Biochemist: What is the starting design, and how does it sit on its target?

The target, a NUDIX hydrolase from Streptomycetaceae: MTNTAEVSKGYTRDCWPMASGVLIMDRDEKVLLVHPNYHKDRWLFPGGGLESAQQDTPQRAAAREVAEELGVALPVGRMLVSDWVMKDGRFFEELVFVFDGGVVDEKTKEKFQTPDGELRGWAFLHPDEAAARLAPPDARRLQGALAAKKSGVPVYLEHGRPAPEQVIGLVP

The starting design, a 73-residue minibinder: SYVKFLLRQSRVARSRYSQYPDFVKFLDEKLAEMEAIKKSPTPNSAEELEKIFDEILIELNRVEEAHKKALAQ

Co-folded model of the target and the binder:
């Protein structure tokens, strides 16, 4: 019964969700975080999940989410971080990127709006205060993003930490 | 968007356990409920979404345990 076309479907691969955040800073080296209306205390990077209907790449998703969340079009540059977010008791593993959103001036901040109604607000915060408002893995991702911006070299993280060297060939 | 995040999480579950048709049917019903909330949000939407996702998590745990037992055989 099975024909060659059904055998070719053996190319089916597992899939994982992806999201992109954006590191946006001001001239005082403060970092932009957003406060979603569905979190009482937790803040996040601006950003969101990739949407295939939008023809997103990770970088395109970063730019689209900034426009949606902040009501402005900002240039989104290179990748700073790729971070494998580990499965927890509620959520599946996800690959999260952080892109360089550059440095904005006060005139640009004046244009920020939250048109989709999903944010309580936004703030530019010194990195230590920003880290305190993020979940610990997100705070480590912030440190990785800041380091990559300064160094010019993107970093790969797992749950916000540098990945250890792997040796697999001895596992049955 | 929180609702978009929860929809994405639910679609991952659907994809990983697509060989379980009752679970897929259950998820399609829950996805439709969350899509309706996304289109017509109210002040209670966050609480409603949490309840729906908690139901999804309960069923997902059942399916994951059944799947793990099947692999052990």
């Amino acid at each position: 019964m099975t024909n060659t076309a059904e055998v070719s479907k053996g190319y089916t691969r597992d899939c994982w969700p992806m999201a992109s955040g954006v590191l946006i800073m001001d001239r005082d080296e403060k970092v932009l975080l957003v406060h979603p209306n569905y979190h009482k205390d937790r803040w996040l990077f601006p950003g969101g999940g990739l949407e295939s209907a939008q023809q997103d790449t990770p970088q395109r998703a970063a730019a689209r989410e900034v426009a949606e969340e902040l009501g402005v079009a900002l240039p989104v540059g290179r990748m700073l971080v790729s971070d494998w977010v580990m499965k927890d008791g509620r959520f599946f593993e996800e690959l999260v990127f952080v892109f360089d959103g550059g440095v904005v001036d006060e005139k640009t901040k004046e244009k920020f709006q939250t048109p989709d109604g999903e944010l309580r607000g936004w703030a530019f915060l010194h990195p230590d205060e920003a880290a305190a408002r993020l979940a610990p893995p997100d705070a480590r991702r912030l440190q990785g993003a800041l380091a990559a911006k300064k160094s010019g070299v993107p970093v790969y993280l797992e749950h916000g930490r540098p990945a250890p060297e792997q040796v697999i060939g001895l596992v049955p | 968007s929180y609702v978009k995040f929860l929809l994405r999480q639910s679609r991952v579950a659907r994809s990983r356990y697509s060989q379980y048709p009752d679970f897929v049917k259950f998820l399609d019903e829950k996805l439709a409920e969350m899509e309706a909330i996304k289109k017509s949000p109210t002040p209670n939407s966050a609480e409603e979404l949490e309840k729906i996702f908690d139901e999804i998590l309960i069923e997902l745990n059942r399916v994951e345990e059944a799947h793990k037992k099947a692999l052990a055989q």

Structural biologist: Every structure and every effect on binding we discuss is computed, not measured. The binder's first and third helices gather around a target loop carrying Arg90, Phe91 and Phe92. Binder Phe5 and Phe53 rest against Phe91, while Val12, Ala13 and Leu60 meet Phe92. Salt bridges join binder Arg8, Arg16 and Glu50 to target Glu94, Glu93 and Arg90, respectively.

Biochemist: What comes of threonine 42 to serine, in a loop, with alanine 46 to tyrosine, in helix 3?

Structural biologist: The variant is predicted to bind better and becomes the parent sequence, the best design so far, on which new replacements are made. Position 42 has no lasting target contact either way. Tyr46 reaches target Tyr38, which alanine did not, although binder Arg8 loses its salt bridge. The aromatic contact may explain the gain, but neither replacement is tested alone.

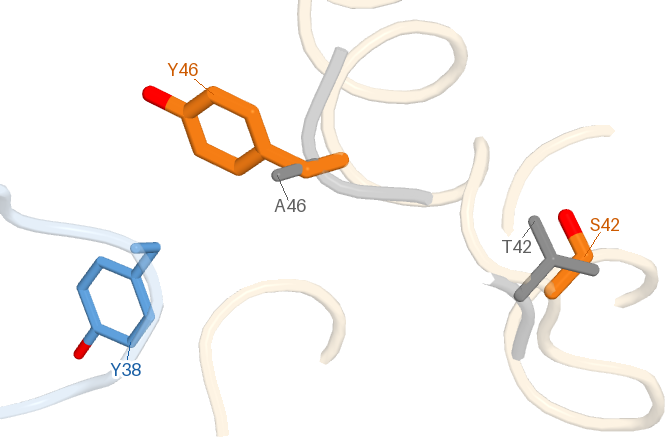
Alanine 46 to tyrosine and threonine 42 to serine with target Tyr38, showing old side chains in gray, new ones in orange and target residues in blue. Dashes in these pictures mark polar contacts in a single prediction; the text follows the consensus of the predictions, so the two can differ.

Biochemist: And glutamate 50 to glycine, in helix 3?

Structural biologist: It underperforms badly in silico. The salt bridge to target Arg90 disappears, the pose shifts, and binder Ser1 no longer rests against target Glu118. Glycine also tends to loosen helices, so either lost charge or flexibility could matter.

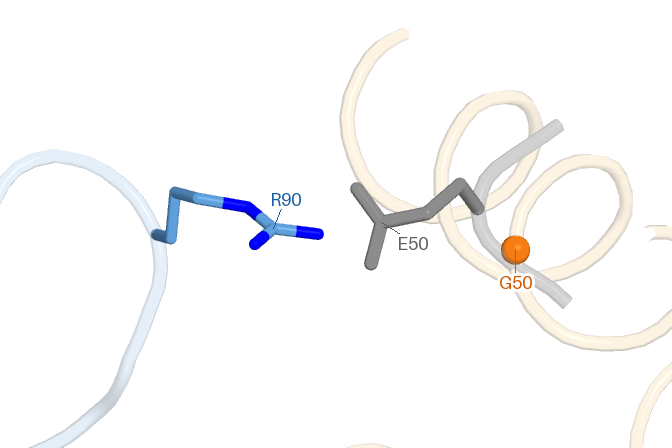
Glutamate 50 to glycine, with target Arg90.

Biochemist: Further along that helix, how does glutamate 64 to glutamine fare?

Structural biologist: It is a poorer predicted binder. Glu64 forms a salt bridge with target Lys87, which glutamine only grazes. The side chains are similar in size, so the charge is probably what counts.

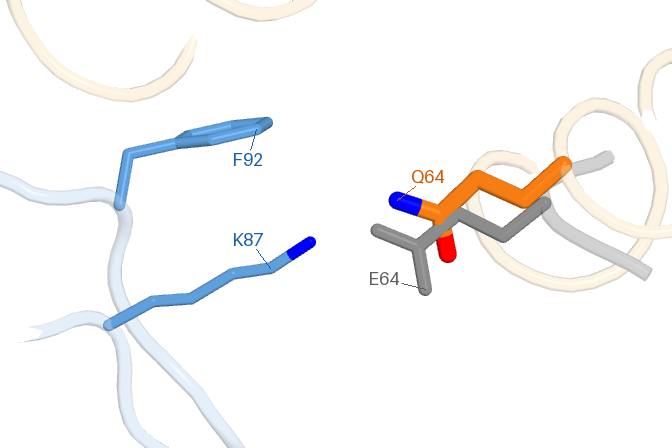
Glutamate 64 to glutamine, with target Lys87 and Phe92.

Biochemist: What about glutamine 9 to methionine, in helix 1?

Structural biologist: By the model, it is less likely to bind. Gln9 lies against target Phe91 and hydrogen-bonds to the backbone of Phe92. Methionine keeps Phe91 and adds Pro17, but cannot make that bond. Other contacts come and go, yet the result suggests that this spot needs a polar group.

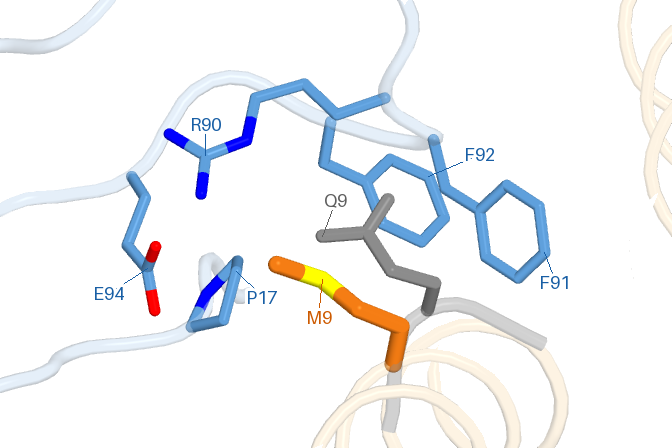
Glutamine 9 to methionine, with target Pro17, Arg90, Phe91, Phe92 and Glu94.

Biochemist: Suppose that helix takes both lysine 4 to tyrosine and valine 12 to tyrosine?

Structural biologist: That is expected to be a much weaker binder. Tyr12 keeps valine's contacts with target Pro17 and Phe92 and adds hydrogen bonds to Cys15 and Trp16. Tyr4, though, gives up lysine's salt bridge to target Glu51. Lost charge or crowding could be responsible, and the two replacements cannot be separated.

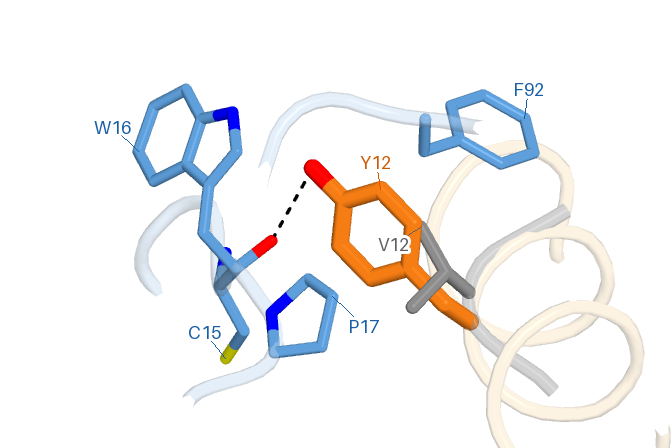
Valine 12 to tyrosine, with target Cys15, Trp16, Pro17 and Phe92.

Biochemist: And lysine 4 to asparagine with glutamine 9 to phenylalanine?

Structural biologist: This pair is predicted to bind far worse. The model cannot place the binder reliably, so the new contacts are unknown. Chemically, asparagine cannot reproduce the salt bridge to target Glu51, nor phenylalanine the hydrogen bond to target Phe92, and either loss might contribute.

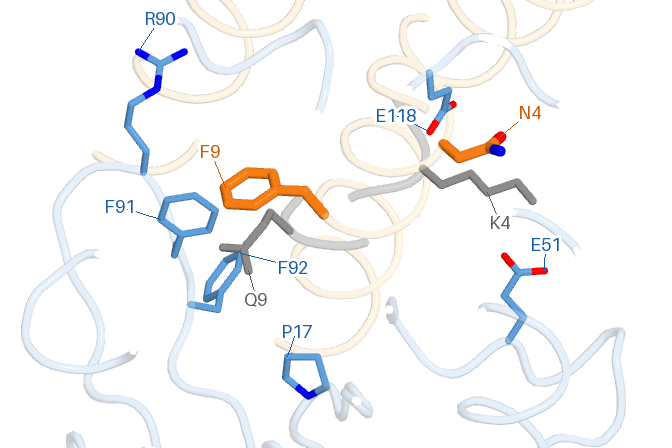
Glutamine 9 to phenylalanine and lysine 4 to asparagine, with target Pro17, Glu51, Arg90, Phe91, Phe92 and Glu118.

Biochemist: What does glutamate 50 to alanine do?

Structural biologist: It is a far poorer predicted binder. The bridge to target Arg90 goes again, even as binder Arg8 gains contacts with Pro17 and Glu94. Alanine suits helices, so glycine's flexibility is unlikely to be the whole story. This parent sequence seems to need the acidic side chain.

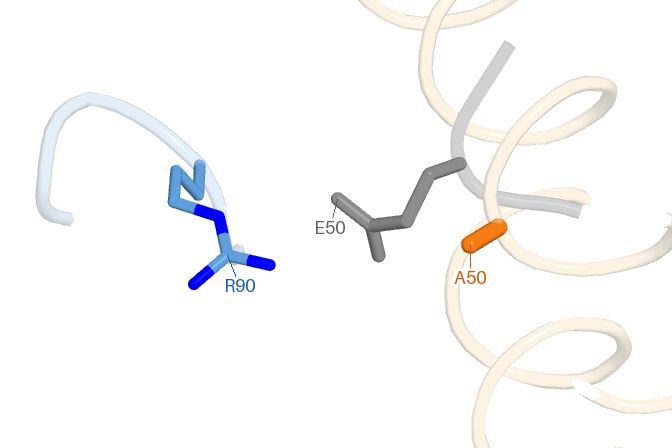
Glutamate 50 to alanine, with target Arg90.

Biochemist: How about arginine 16 to alanine, in helix 1?

Structural biologist: The variant underperforms in silico. Arginine lies against target Phe92 and pairs with Glu93, whereas alanine just brushes Thr12 and Arg13 in a shifted pose. A long side chain with a charged tip appears to suit these mixed aromatic and acidic surroundings.

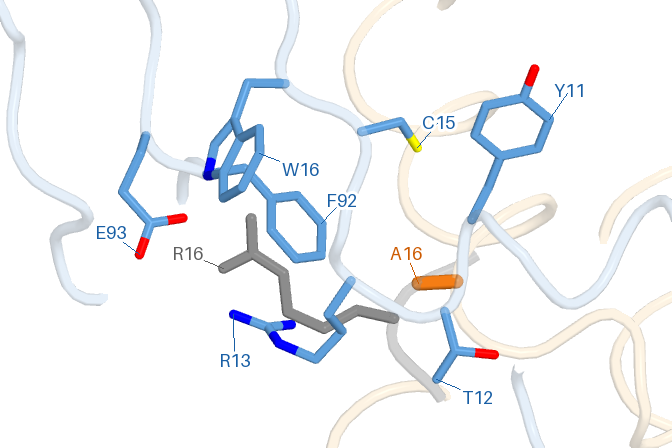
Arginine 16 to alanine, with target Tyr11, Thr12, Arg13, Cys15, Trp16, Phe92 and Glu93.

Biochemist: What happens with tyrosine 46 to phenylalanine?

Structural biologist: Predicted binding is about the same, and the parent sequence keeps tyrosine. Either ring sits against target Tyr38, so the hydroxyl seems dispensable. Binder Lys4 gains a salt bridge to target Glu68 without evident benefit.

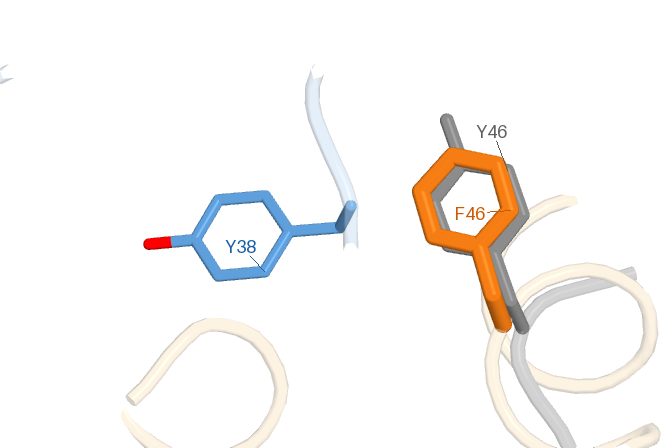
Tyrosine 46 to phenylalanine, with target Tyr38.

Biochemist: And tyrosine 2 to glutamine, at the start of helix 1?

Structural biologist: It outperforms the parent sequence in silico and takes its place. Glutamine still touches target Tyr38, but the pose shifts. Binder Phe5 moves from target Phe91 to Arg90, and Lys4 and Arg8 gain salt bridges to Glu68 and Glu94. Binder Arg16 and Glu50 lose theirs, so those bridges are not essential in every pose. Perhaps the slimmer side chain lets the helix settle differently.

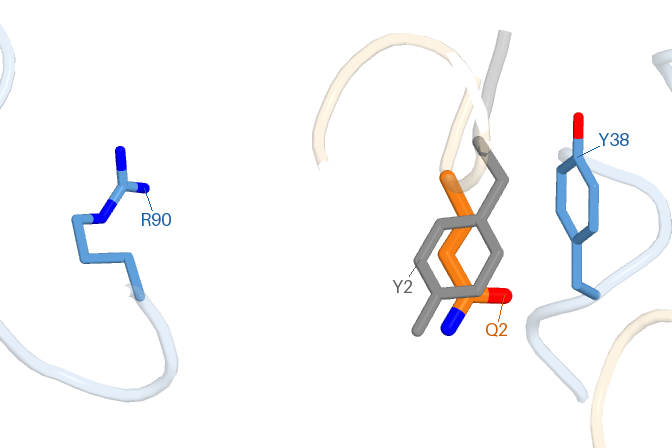
Tyrosine 2 to glutamine, with target Tyr38 and Arg90.

Biochemist: From there, what of phenylalanine 53 to isoleucine, in helix 3?

Structural biologist: It is much less likely to bind, by the model. Phenylalanine spans target Gly89, Arg90 and Phe91, while isoleucine reaches only Arg90, and binder Lys4 loses its bridge to Glu68. Being hydrophobic is apparently not enough, and the ring's broad face probably matters.

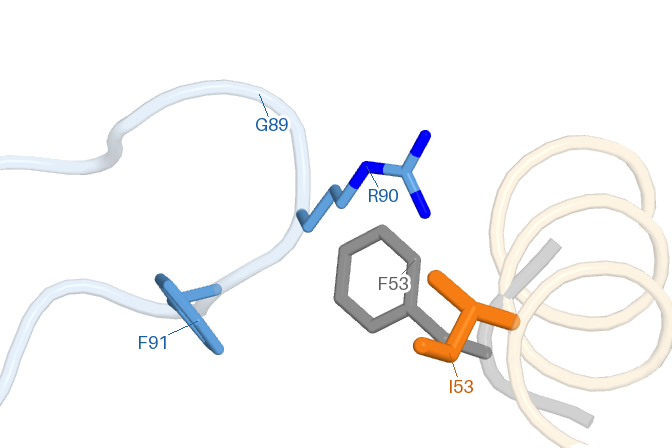
Phenylalanine 53 to isoleucine, with target Gly89, Arg90 and Phe91.

Biochemist: And tyrosine 46 to asparagine with phenylalanine 53 to lysine?

Structural biologist: Together they give a weaker predicted binder. Asn46 still meets target Tyr38, and Lys53 retains Phe91 but loses Gly89 and Arg90. That fits a preference for a ring at position 53, though the asparagine may share responsibility.

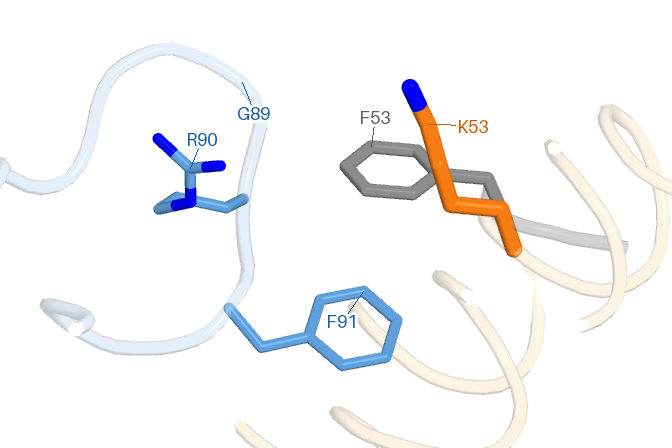
Phenylalanine 53 to lysine, with target Gly89, Arg90 and Phe91.

Biochemist: How does tyrosine 20 to phenylalanine, in a loop, compare?

Structural biologist: It is predicted to bind worse. Neither residue keeps in contact with the target, so the interface offers no explanation.

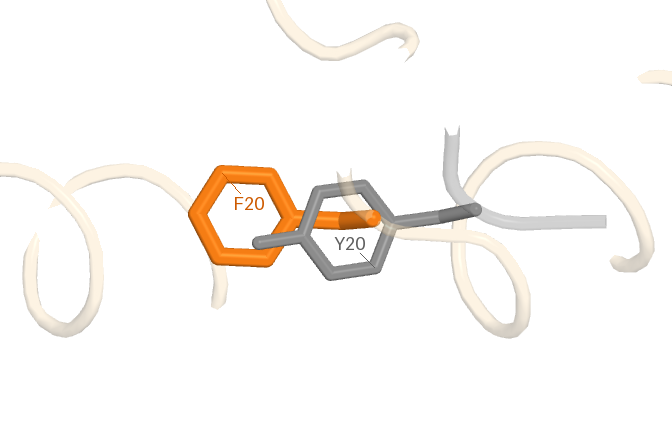
Tyrosine 20 to phenylalanine, with no target residue near enough to draw.

Biochemist: What about phenylalanine 5 to leucine, in helix 1?

Structural biologist: This is expected to be a stronger binder and becomes the parent sequence. Both side chains lie against target Arg90, but their neighbours rearrange. Binder Lys4 trades target Glu68 for Glu69 and hydrogen-bonds to the backbone of Gly47. Binder Ser1 gains target Pro36, while Gln2 eases away from Tyr38. The smaller leucine may give the helix room to seat its tip.

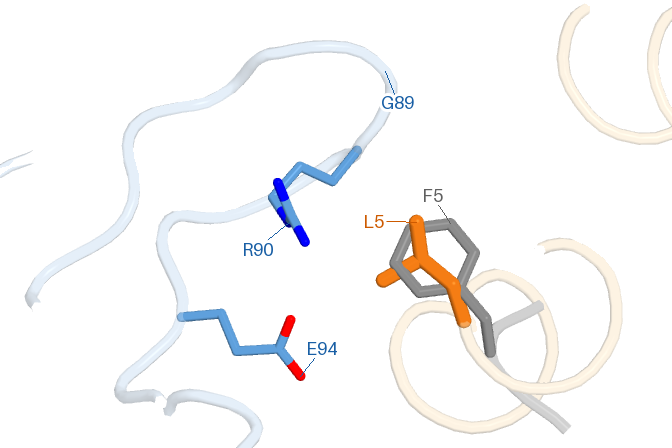
Phenylalanine 5 to leucine, with target Gly89, Arg90 and Glu94.

Biochemist: With leucine in place, what does glutamine 2 to tyrosine do?

Structural biologist: Predicted binding is far worse. Glutamine only skims target Tyr38 and His39, whereas tyrosine presses against Tyr38 and hydrogen-bonds to Arg90. The pose shifts, and binder Lys4 leaves target Gly47 and Glu65 for Glu51. Binder Ser1 loses Pro36, although Leu5 and Arg16 gain contacts. Both comparisons at position 2 suggest that tyrosine favors a poorer overall pose despite its local interactions.

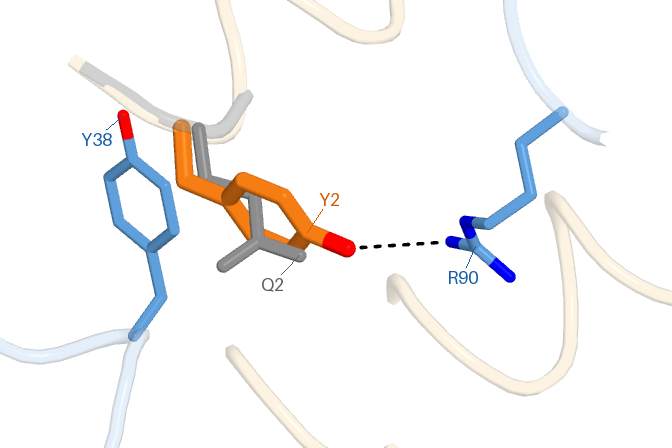
Glutamine 2 to tyrosine, with the old binder laid onto the new pose beside target Tyr38 and Arg90.

Biochemist: Which design comes out best overall?

Structural biologist: The one combining tyrosine 2 to glutamine, phenylalanine 5 to leucine, threonine 42 to serine and alanine 46 to tyrosine. It is predicted to bind far better than the starting design, with a confidently modelled interface.

Its sequence: SQVKLLLRQSRVARSRYSQYPDFVKFLDEKLAEMEAIKKSPSPNSYEELEKIFDEILIELNRVEEAHKKALAQ

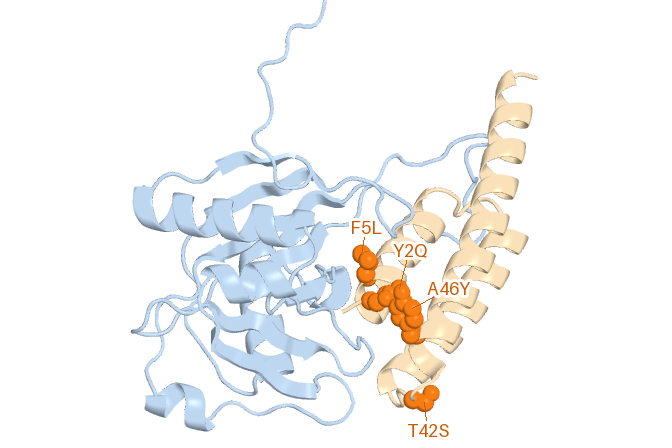
The whole final complex, with the target pale blue, the binder pale orange and side chains that differ from the start as orange spheres.

Biochemist: So what does this target want from a binder?

Structural biologist: The predictions favor hydrophobic cover for target Phe91 and Phe92, supplied by binder Leu6, Val12, Ala13, Ile56, Leu57 and Leu60, with a broad ring at position 53. They favor glutamine at 9 for hydrogen bonds to that loop's backbone, and a long arginine at 16 against Phe92. Binder Lys4 and Arg8 provide positive charge for target Glu65, Glu69 and Glu94, though position 4 is never changed alone. Glutamates at 50 and 64 and tyrosine at 20 are best kept, even without direct contacts in the final pose, and either tyrosine or phenylalanine serves at 46.

The model disfavors trimming positions 16 and 50, swapping Gln9 for a hydrophobic residue, and removing the ring at 53. Near the binder's tip, it prefers glutamine at 2 and leucine at 5 to the bulkier aromatic residues.